# Changes to a nanobody against DevR (DosR)

A phenylalanine on a helix of the transcriptional regulator DevR (DosR) marks this site. With a nearby tyrosine, it forms an aromatic patch bordered by acidic side chains. Every structure and effect described here comes from a computed assessment of the interface, not from measurement.

Target sequence: MVSTTNKTIKVFLVDDNRFFLEGLAYIIATNQQLQVVGTANNGKEALKKIGEANPNVVVTDLVLPDINGIRLAKEILNKKNDVRVIVLSIYKDPEFIKAAKKVGVFAYLYKDESVDQLNRTIIEAYRSLSIQPTKKV

Starting nanobody: QVKLQESGGGLVQPGESLTLSCAVSVRLSDLSILGWYRQAPGKQREMVASILGGRMTDYLDSVKGRFTVSRDNTKNTVKLQMNSLKPEDTAIYYCNALQYVGGELNDYWGQGTQVTVSS

Backbone model:
């Protein structure tokens, strides 16, 4: 049966592990609000496909075979202001969280956390698109 | 700027061992993640092994138990011990480093070293 439009949040996934990526895409697609609109296995491929897919939320791994996921996030966010980026990683070191914050990543999540937490964070990221960043004086 | 130079590649028979070495131009403690990638002809580059802070390692599933990544802070080198080599391990192997400096995470890559396992 064709789902008729209650999937309003477009999600793009980036990870070099094909099996993890396929599993994650399947799980996210079971959520009635979320639609996986594309996937990529490296940063260069992701940048190309994101321009066509126009996702609301990008979920990327930290370590990719060409550029790291925080550098990827910087490039995405420099080109588009109507997207949020979430980093999903096995690496928990504080320096990665600090680097992610500096480039404007919405959240840094861990791969050993629940899918429910990822789904909630994607929805929160989407909702934040209606709020402009507050400039500091 | 971080420079990485691989060595130790070559031609080996199936089941043999090889050790790759990567000379690093800065102290290894200045780098966040060190690792090895490989690229076979016509394929995308893939992660083989990584090491965070000298203690946390990650491996490609097909090399687990056969390959070991390590670092030697005294010689400023990263090594990949490759045991029980198979023809599917044939590739150019690249050393990679991520450096956190000035609030940014930067990637560095070596030029690569060829490993060939005869079929």
């Amino acid at each position: 049966m064709v789902s008729t439009t209650n999937k309003t949040i477009k999600v793009f996934l980036v990870d070099d592990n094909r099996f993890f990526l396929e599993g994650l895409a399947y799980i996210i697609a079971t959520n009635q609000q979320l639609q996986v609109v594309g996937t990529a296995n490296n940063g260069k491929e992701a940048l190309k496909k994101i321009g066509e897919a126009n996702p609301n939320v990008v979920v990327t791994d930290l370590v990719l075979p060409d550029i790291n996921g925080i550098r990827l996030a910087k490039e995405i966010l420099n080109k588009k202001n109507d997207v949020r980026v979430i980093v999903l990683s096995i690496y928990k070191d504080p320096e990665f969280i600090k680097a992610a914050k500096k480039v404007g990543v919405f959240a840094y999540l861990y791969k050993d956390e629940s899918v429910d937490q990822l789904n909630r964070t994607i929805i929160e990221a989407y909702r934040s698109l209606s709020i402009q960043p507050t400039k500091k004086v | 700027q971080v420079k990485l130079q691989e060595s130790g590649g070559g031609l080996v028979q199936p089941g043999e061992s090889l050790t790759l070495s990567c000379a690093v131009s800065v102290r290894l403690s200045d780098l966040s993640i060190l690792g090895w990638y490989r690229q076979a002809p016509g394929k995308q580059r893939e992660m083989v092994a990584s090491i965070l802070g000298g203690r946390m390692t990650d491996y490609l599933d097909s090399v687990k138990g056969r390959f070991t990544v390590s670092r030697d802070n005294t010689k400023n080198t990263v090594k990949l011990q490759m045991n029980s080599l198979k023809p599917e391990d044939t590739a150019i192997y690249y050393c990679n480093a991520l450096q956190y400096v000035g609030g940014e995470l930067n990637d560095y890559w070596g030029q690569g070293t060829q490993v060939t396992v005869s079929s």

Numbering is sequential along each chain. At the start, binder Ser32 and Ile33 (CDR1), Leu52 (CDR2) and Leu105 (CDR3) gather around that phenylalanine, target Phe96. CDR3 also reaches the target's basic Arg71, Lys74 and Lys102, while the framework covers the loop around target Pro65.

## Step 1: Ser32Asp and Leu52Ile

Ser32Asp with Leu52Ile is predicted to be deleterious relative to the starting design. Binder Ser32 hydrogen-bonds to target Glu95, and binder Leu52 rests against target Tyr91, Asp93 and Phe96. Aspartate may be repelled by this acidic border, but the variant cannot be placed reliably, so its contacts are unknown.

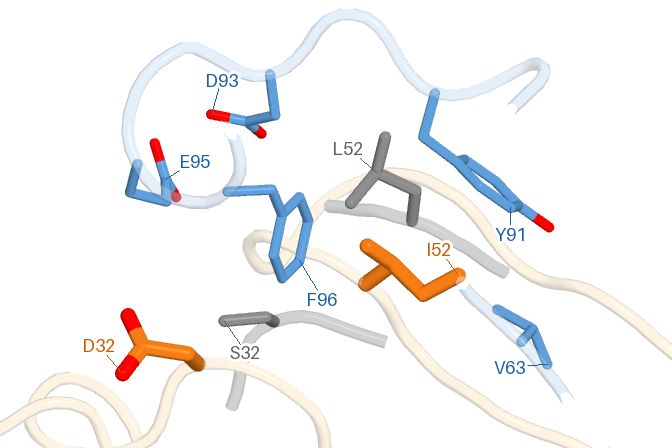
Leu52Ile and Ser32Asp are shown with old side chains in gray, new ones in orange, and target Tyr91, Asp93, Glu95 and Phe96 in blue. In every panel, a dashed line is a polar contact in that particular model; the text counts only contacts that most of the models share.

## Step 2: Asp58Asn and Asn106Asp

Predicted binding is reduced by Asp58Asn and Asn106Asp. In the running best, Asp58 of CDR2 touches target Ile90, and Asn106 of CDR3 hydrogen-bonds to target Arg71. An aspartate could in principle pair with that arginine, so the old contacts do not explain the loss, and the new ones are uncertain.

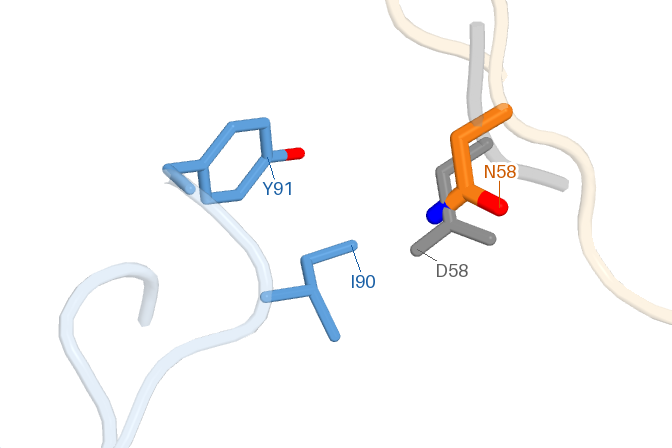
Asp58Asn is shown beside target Ile90 and Tyr91.

## Step 3: Tyr100Asn and Gly103Ser

The CDR3 changes Tyr100Asn and Gly103Ser reduce predicted binding. Binder Tyr100 lies against target Glu95 and Ala99, while binder Gly103 only grazes the same helix. No dependable arrangement emerges for the variant. Losing the ring's broad surface or the glycine's flexibility could be responsible.

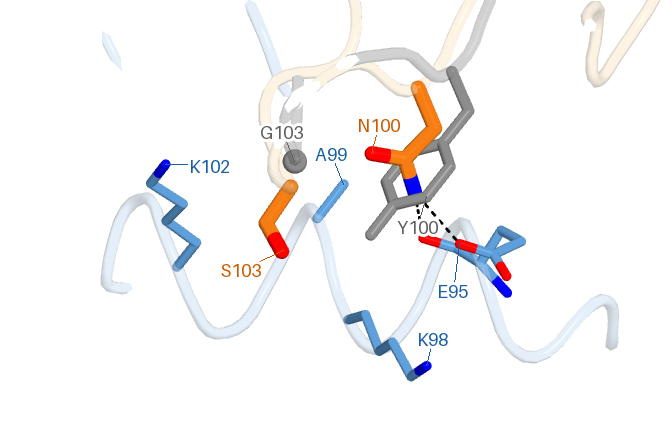
Tyr100Asn and Gly103Ser appear with target Glu95, Lys98, Ala99 and Lys102.

## Step 4: Ser50Tyr and Glu104Tyr

Together, Ser50Tyr and Glu104Tyr are predicted to be deleterious. Ser50 of CDR2 hydrogen-bonds to target Tyr91, and Glu104 of CDR3 forms a salt bridge with target Lys74. One tyrosine may crowd a space suited to serine, and the other removes the bridging charge, although where either ring settles is unresolved.

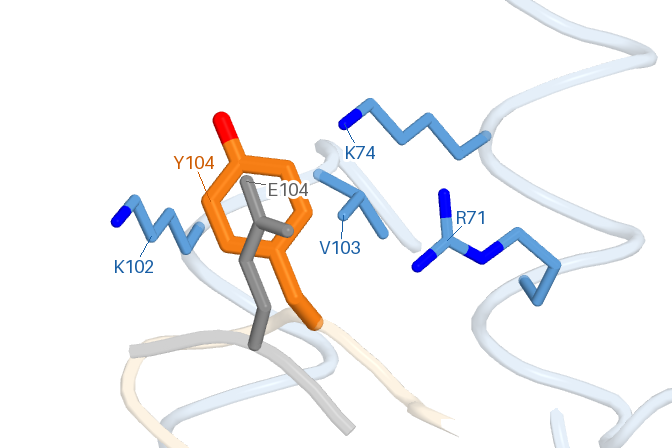
Glu104Tyr is overlaid on the earlier design's pose, near target Arg71, Lys74 and Lys102.

## Step 5: Ser50Val and Asp107Phe

With Ser50Val and Asp107Phe, predicted binding is reduced, and the starting design remains the running best. Asp107 of CDR3 hydrogen-bonds to both the backbone and side chain of target Asn68. Phenylalanine cannot replace these bonds, nor can valine keep the serine's bond to target Tyr91. Lost polar pairing is a plausible cause, though the variant's placement is uncertain.

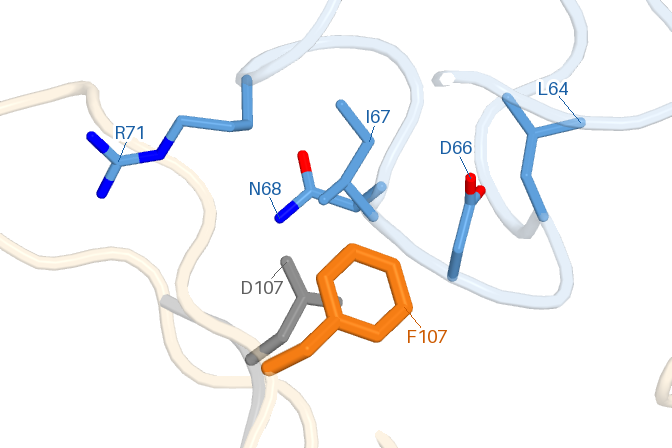
Asp107Phe is overlaid on the earlier design's pose, among target Asp66, Ile67, Asn68 and Arg71.

## Step 6: Leu52Ile and Leu98Trp

Leu52Ile with Leu98Trp is predicted to be beneficial, and both enter the running best. Leu98 of CDR3 only brushes target Asn68, whereas tryptophan reaches target Leu62, Val63, Asn68 and Phe96. Binder Ile52 keeps the leucine's aromatic partners but no longer meets target Asp93.

Nearby, binder Asp58 takes over from Ser50 in hydrogen-bonding to target Tyr91. Binder Ile33 loses contact with that tyrosine, and binder Met56 with target Ile90. The gain may reflect the extra surface under tryptophan, a better fit of isoleucine, or both.

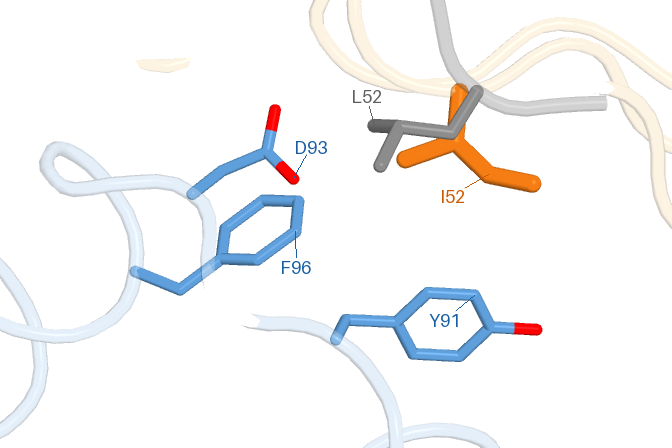
Leu52Ile is shown with target Tyr91, Asp93 and Phe96.

## Step 7: Ser32Asp and Gly102Arg

Predicted binding is greatly reduced by Ser32Asp and Gly102Arg. Gly102 of CDR3 hydrogen-bonds through its backbone to target Lys102, and binder Ser32 bonds to target Glu95. Each change would put a charge beside a like charge. Repulsion is a reasonable inference, but there is no trustworthy model of this complex to confirm it.

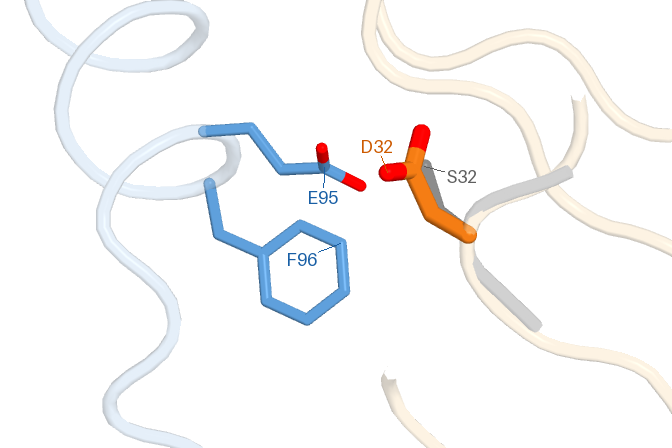
Ser32Asp is overlaid on the earlier design's pose, beside target Glu95 and Phe96.

## Step 8: Ser32Asp, Ile52Leu, Asp58Asn and Trp98Leu

The combination of Ser32Asp, Ile52Leu, Asp58Asn and Trp98Leu is predicted to be deleterious. Binder Asp32 still touches target Phe96, but it loses the serine's hydrogen bond and sits near the negative charges of target Asp93 and Glu95. Binder Asn58 lacks the bond to target Tyr91, which binder Ser50 regains.

The two reversions leave binder Leu52 on the aromatic patch and Leu98 scarcely in contact. The geometry supports repulsion at position 32, without separating it from the other changes.

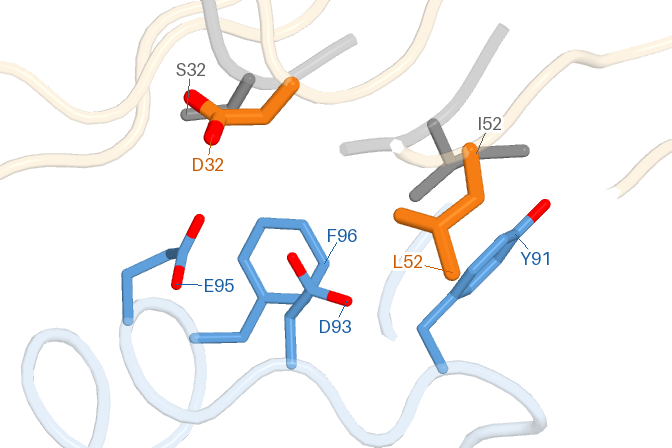
Ile52Leu and Ser32Asp appear with target Tyr91, Asp93, Glu95 and Phe96.

## Step 9: Gly53Pro, Gly103Ala, Leu105Phe and Asn106Tyr

Gly53Pro, Gly103Ala, Leu105Phe and Asn106Tyr sharply reduce predicted binding. Of these binder residues, only Leu105 is closely engaged in the running best, lying against target Asn68 and Phe96 and bonding to the former through its backbone. Larger side chains may not fit, and replacing glycines may distort CDR2 and CDR3. The new contacts cannot be assigned.

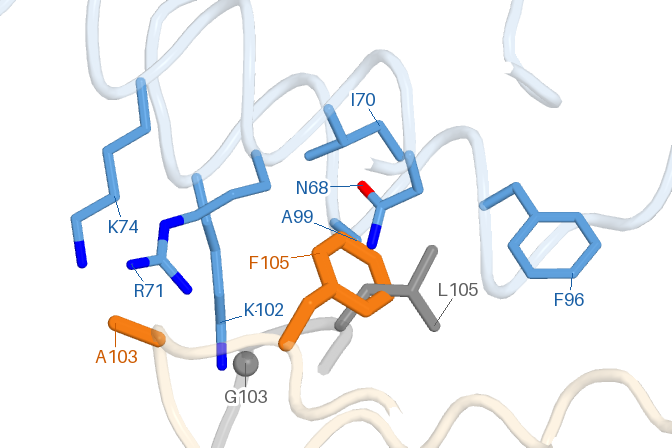
Leu105Phe and Gly103Ala are shown with target Asn68, Phe96, Ala99 and Lys102.

## Step 10: Ile33Leu, Gly54Ser, Arg55Gly and Trp98Leu

Predicted binding is greatly improved by Ile33Leu, Gly54Ser, Arg55Gly and Trp98Leu, which are carried forward with Ile52. Binder Leu33 meets target Tyr91, whereas isoleucine met Phe96. Binder Ser50 recovers its hydrogen bond to that tyrosine as Asp58 shifts to target Ile90, and binder Ser32 fits more closely against target Glu95.

Of the tryptophan's partners, binder Leu98 keeps only target Asn68, so the large ring is dispensable in this setting. CDR2 positions 54 and 55 make no lasting contact before or after, though they might alter the loop's shape. The contacts do not fully explain so large a gain, and no single change can be credited.

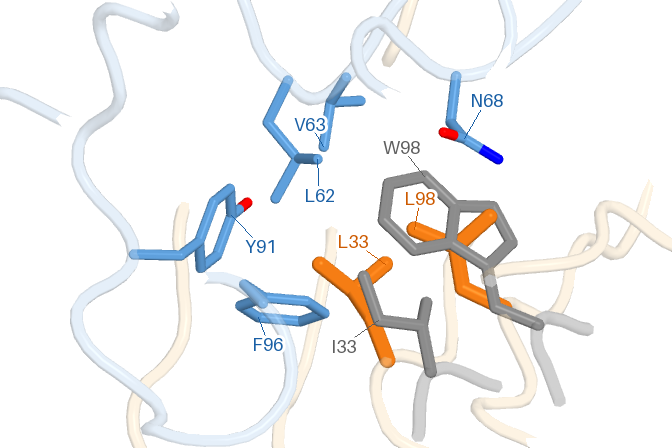
Trp98Leu and Ile33Leu appear with target Leu62, Val63, Asn68, Tyr91 and Phe96.

## Step 11: Ser32Ile and Gly102Val

Ser32Ile with Gly102Val is predicted to be deleterious relative to the new running best. Binder Ile32 still lies against target Glu95 and Phe96 but has no hydroxyl to offer the glutamate. Binder Val102 preserves the backbone bond to target Lys102, and binder Leu33 gains contact with target Phe96. The missing hydrogen bond is the likeliest visible cause, although valine may carry its own cost.

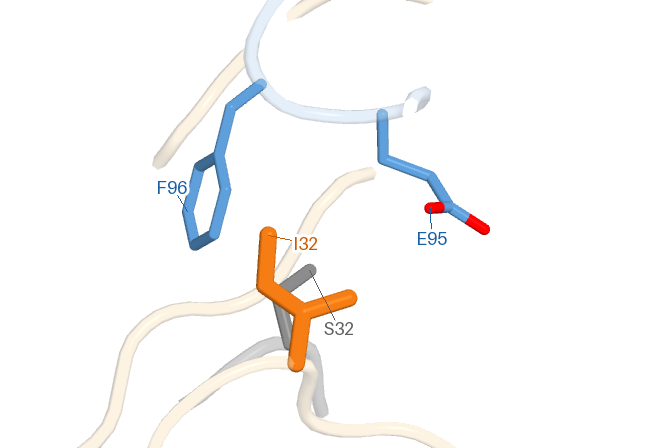
Ser32Ile is shown beside target Glu95 and Phe96.

## Step 12: Leu33Phe, Ser50Thr, Tyr100Phe and Asp107Thr

A large reduction in predicted binding follows Leu33Phe, Ser50Thr, Tyr100Phe and Asp107Thr. Binder Leu33 and Ser50 both meet target Tyr91, where extra bulk may cause crowding. Threonine may not reproduce the bonds from binder Asp107 to target Asn68, while position 100 keeps its ring and loses its hydroxyl. Without a reliable structure, these readings are tentative.

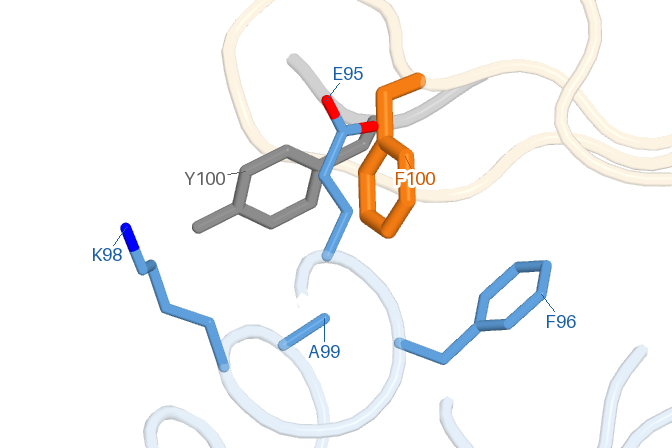
Tyr100Phe appears with target Glu95, Phe96, Lys98 and Ala99.

## Step 13: Leu33Met, Leu98Arg, Tyr100Phe and Gly103Glu

As a set, Leu33Met, Leu98Arg, Tyr100Phe and Gly103Glu are predicted to be strongly deleterious. Binder Leu98 touches target Asn68, near a largely nonpolar surface where arginine's charge could be costly to bury. The variant has no well-defined position, and the other changes, facing target Tyr91 and the helix bearing Ala99, may also contribute.

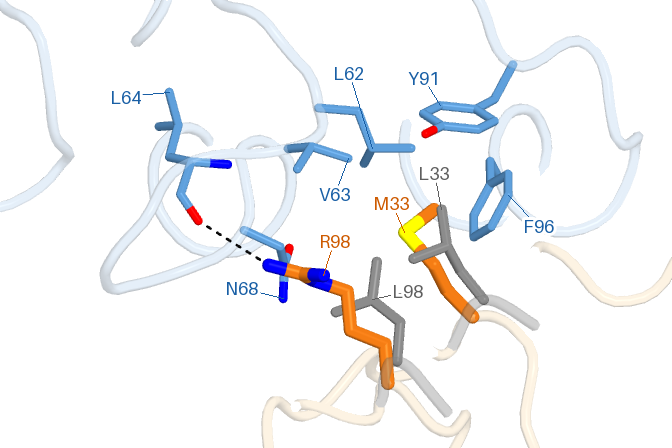
Leu33Met and Leu98Arg are shown with target Leu62, Val63, Asn68, Tyr91 and Phe96.

## Step 14: Ser32His, Leu33Trp, Ile52Phe and Glu104Gln

With Ser32His, Leu33Trp, Ile52Phe and Glu104Gln, predicted binding is much reduced. Binder Ser32, Leu33 and Ile52 already touch the aromatic patch, so rings at these positions may overfill it. Glutamine also removes the charge with which binder Glu104 now bridges target Arg71 and Lys74. How the variant would sit is unclear.

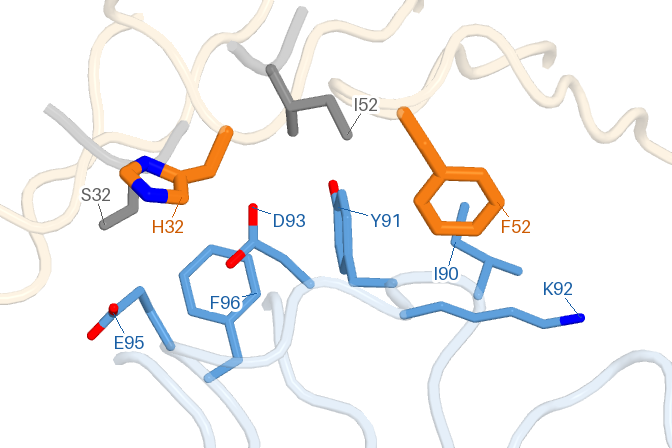
Ser32His and Ile52Phe appear with target Tyr91, Asp93, Glu95 and Phe96.

## Step 15: Ser32Val, Gly55Leu, Asp58Gly and Glu104Ser

Ser32Val, Gly55Leu, Asp58Gly and Glu104Ser are together predicted to be highly deleterious. They remove the side chains that hydrogen-bond to target Glu95, touch Ile90 and pair with Arg71 and Lys74. Binder Gly55 has no persistent partner to lose. The combined losses could account for the result, though the new interface is undetermined.

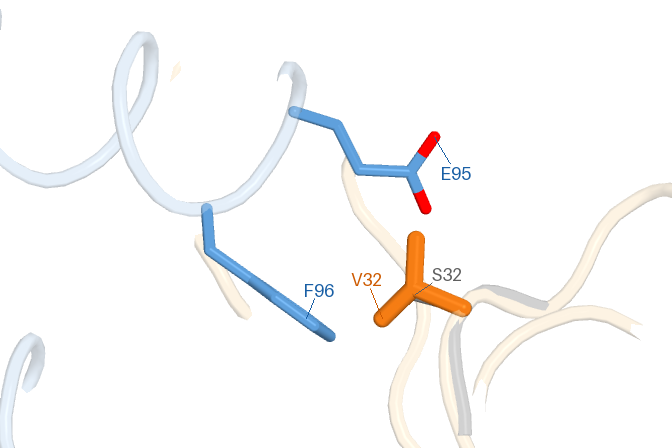
Ser32Val is overlaid on the earlier design's pose, beside target Glu95 and Phe96.

## Step 16: Leu33Thr, Leu98Arg, Gly102Ala and Leu105Thr

Predicted binding is sharply reduced by Leu33Thr, Leu98Arg, Gly102Ala and Leu105Thr. Binder Leu33 and Leu105 cover target Tyr91 and Phe96, respectively, and threonines offer less nonpolar surface. Arginine again brings charge near target Asn68, while alanine could keep the backbone bond to target Lys102. Poorer hydrophobic contact is a possible cause, but the variant cannot be positioned with confidence.

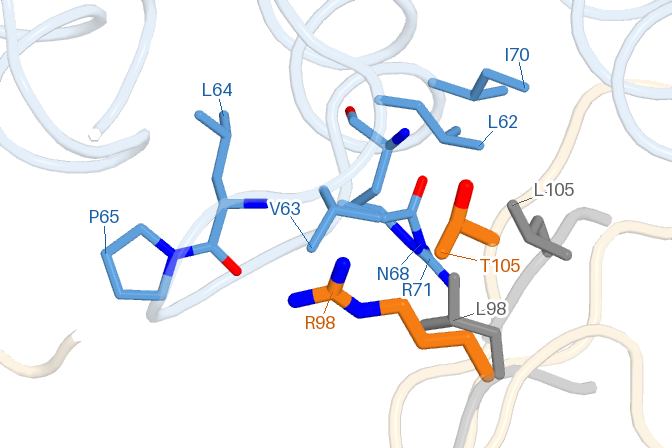
Leu105Thr and Leu98Arg are overlaid on the earlier design's pose, near target Leu62, Val63, Asn68 and Arg71.

## The design with Ile33Leu, Leu52Ile, Gly54Ser and Arg55Gly

The best design overall comes from step 10. Its interface is confidently modelled, and its predicted binding is greatly improved over the start.

Final sequence: QVKLQESGGGLVQPGESLTLSCAVSVRLSDLSLLGWYRQAPGKQREMVASIIGSGMTDYLDSVKGRFTVSRDNTKNTVKLQMNSLKPEDTAIYYCNALQYVGGELNDYWGQGTQVTVSS

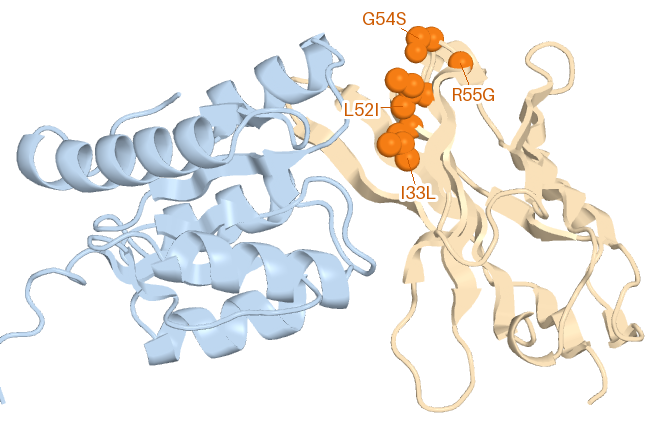
The whole final complex is shown with the target in pale blue, the binder in pale orange and side chains that differ from the start as orange spheres.

## What the predictions favor

The predictions favor medium-sized nonpolar side chains on the aromatic patch: binder Leu33, Ile52 and Met56 against target Tyr91, and binder Leu105 against target Phe96. Small hydroxyl groups flank them, with binder Ser32 bonding to target Glu95 and binder Ser50 to target Tyr91.

In CDR3, the favored design keeps acidic Glu104 opposite target Arg71 and Lys74, Asp107 bonded to target Asn68, and the ring of Tyr100 against target Glu95 and Ala99. Framework Tyr37, Gln44, Arg45 and Trp109 surround target Pro65, but alternatives there are untested.

The predictions argue against an acid or a bulky group at binder position 32, arginine at 98 or 102, added rings at 33, 52 or 105, and loss of the acids at 104 and 107. Each of these cautions rests on changes made in combination.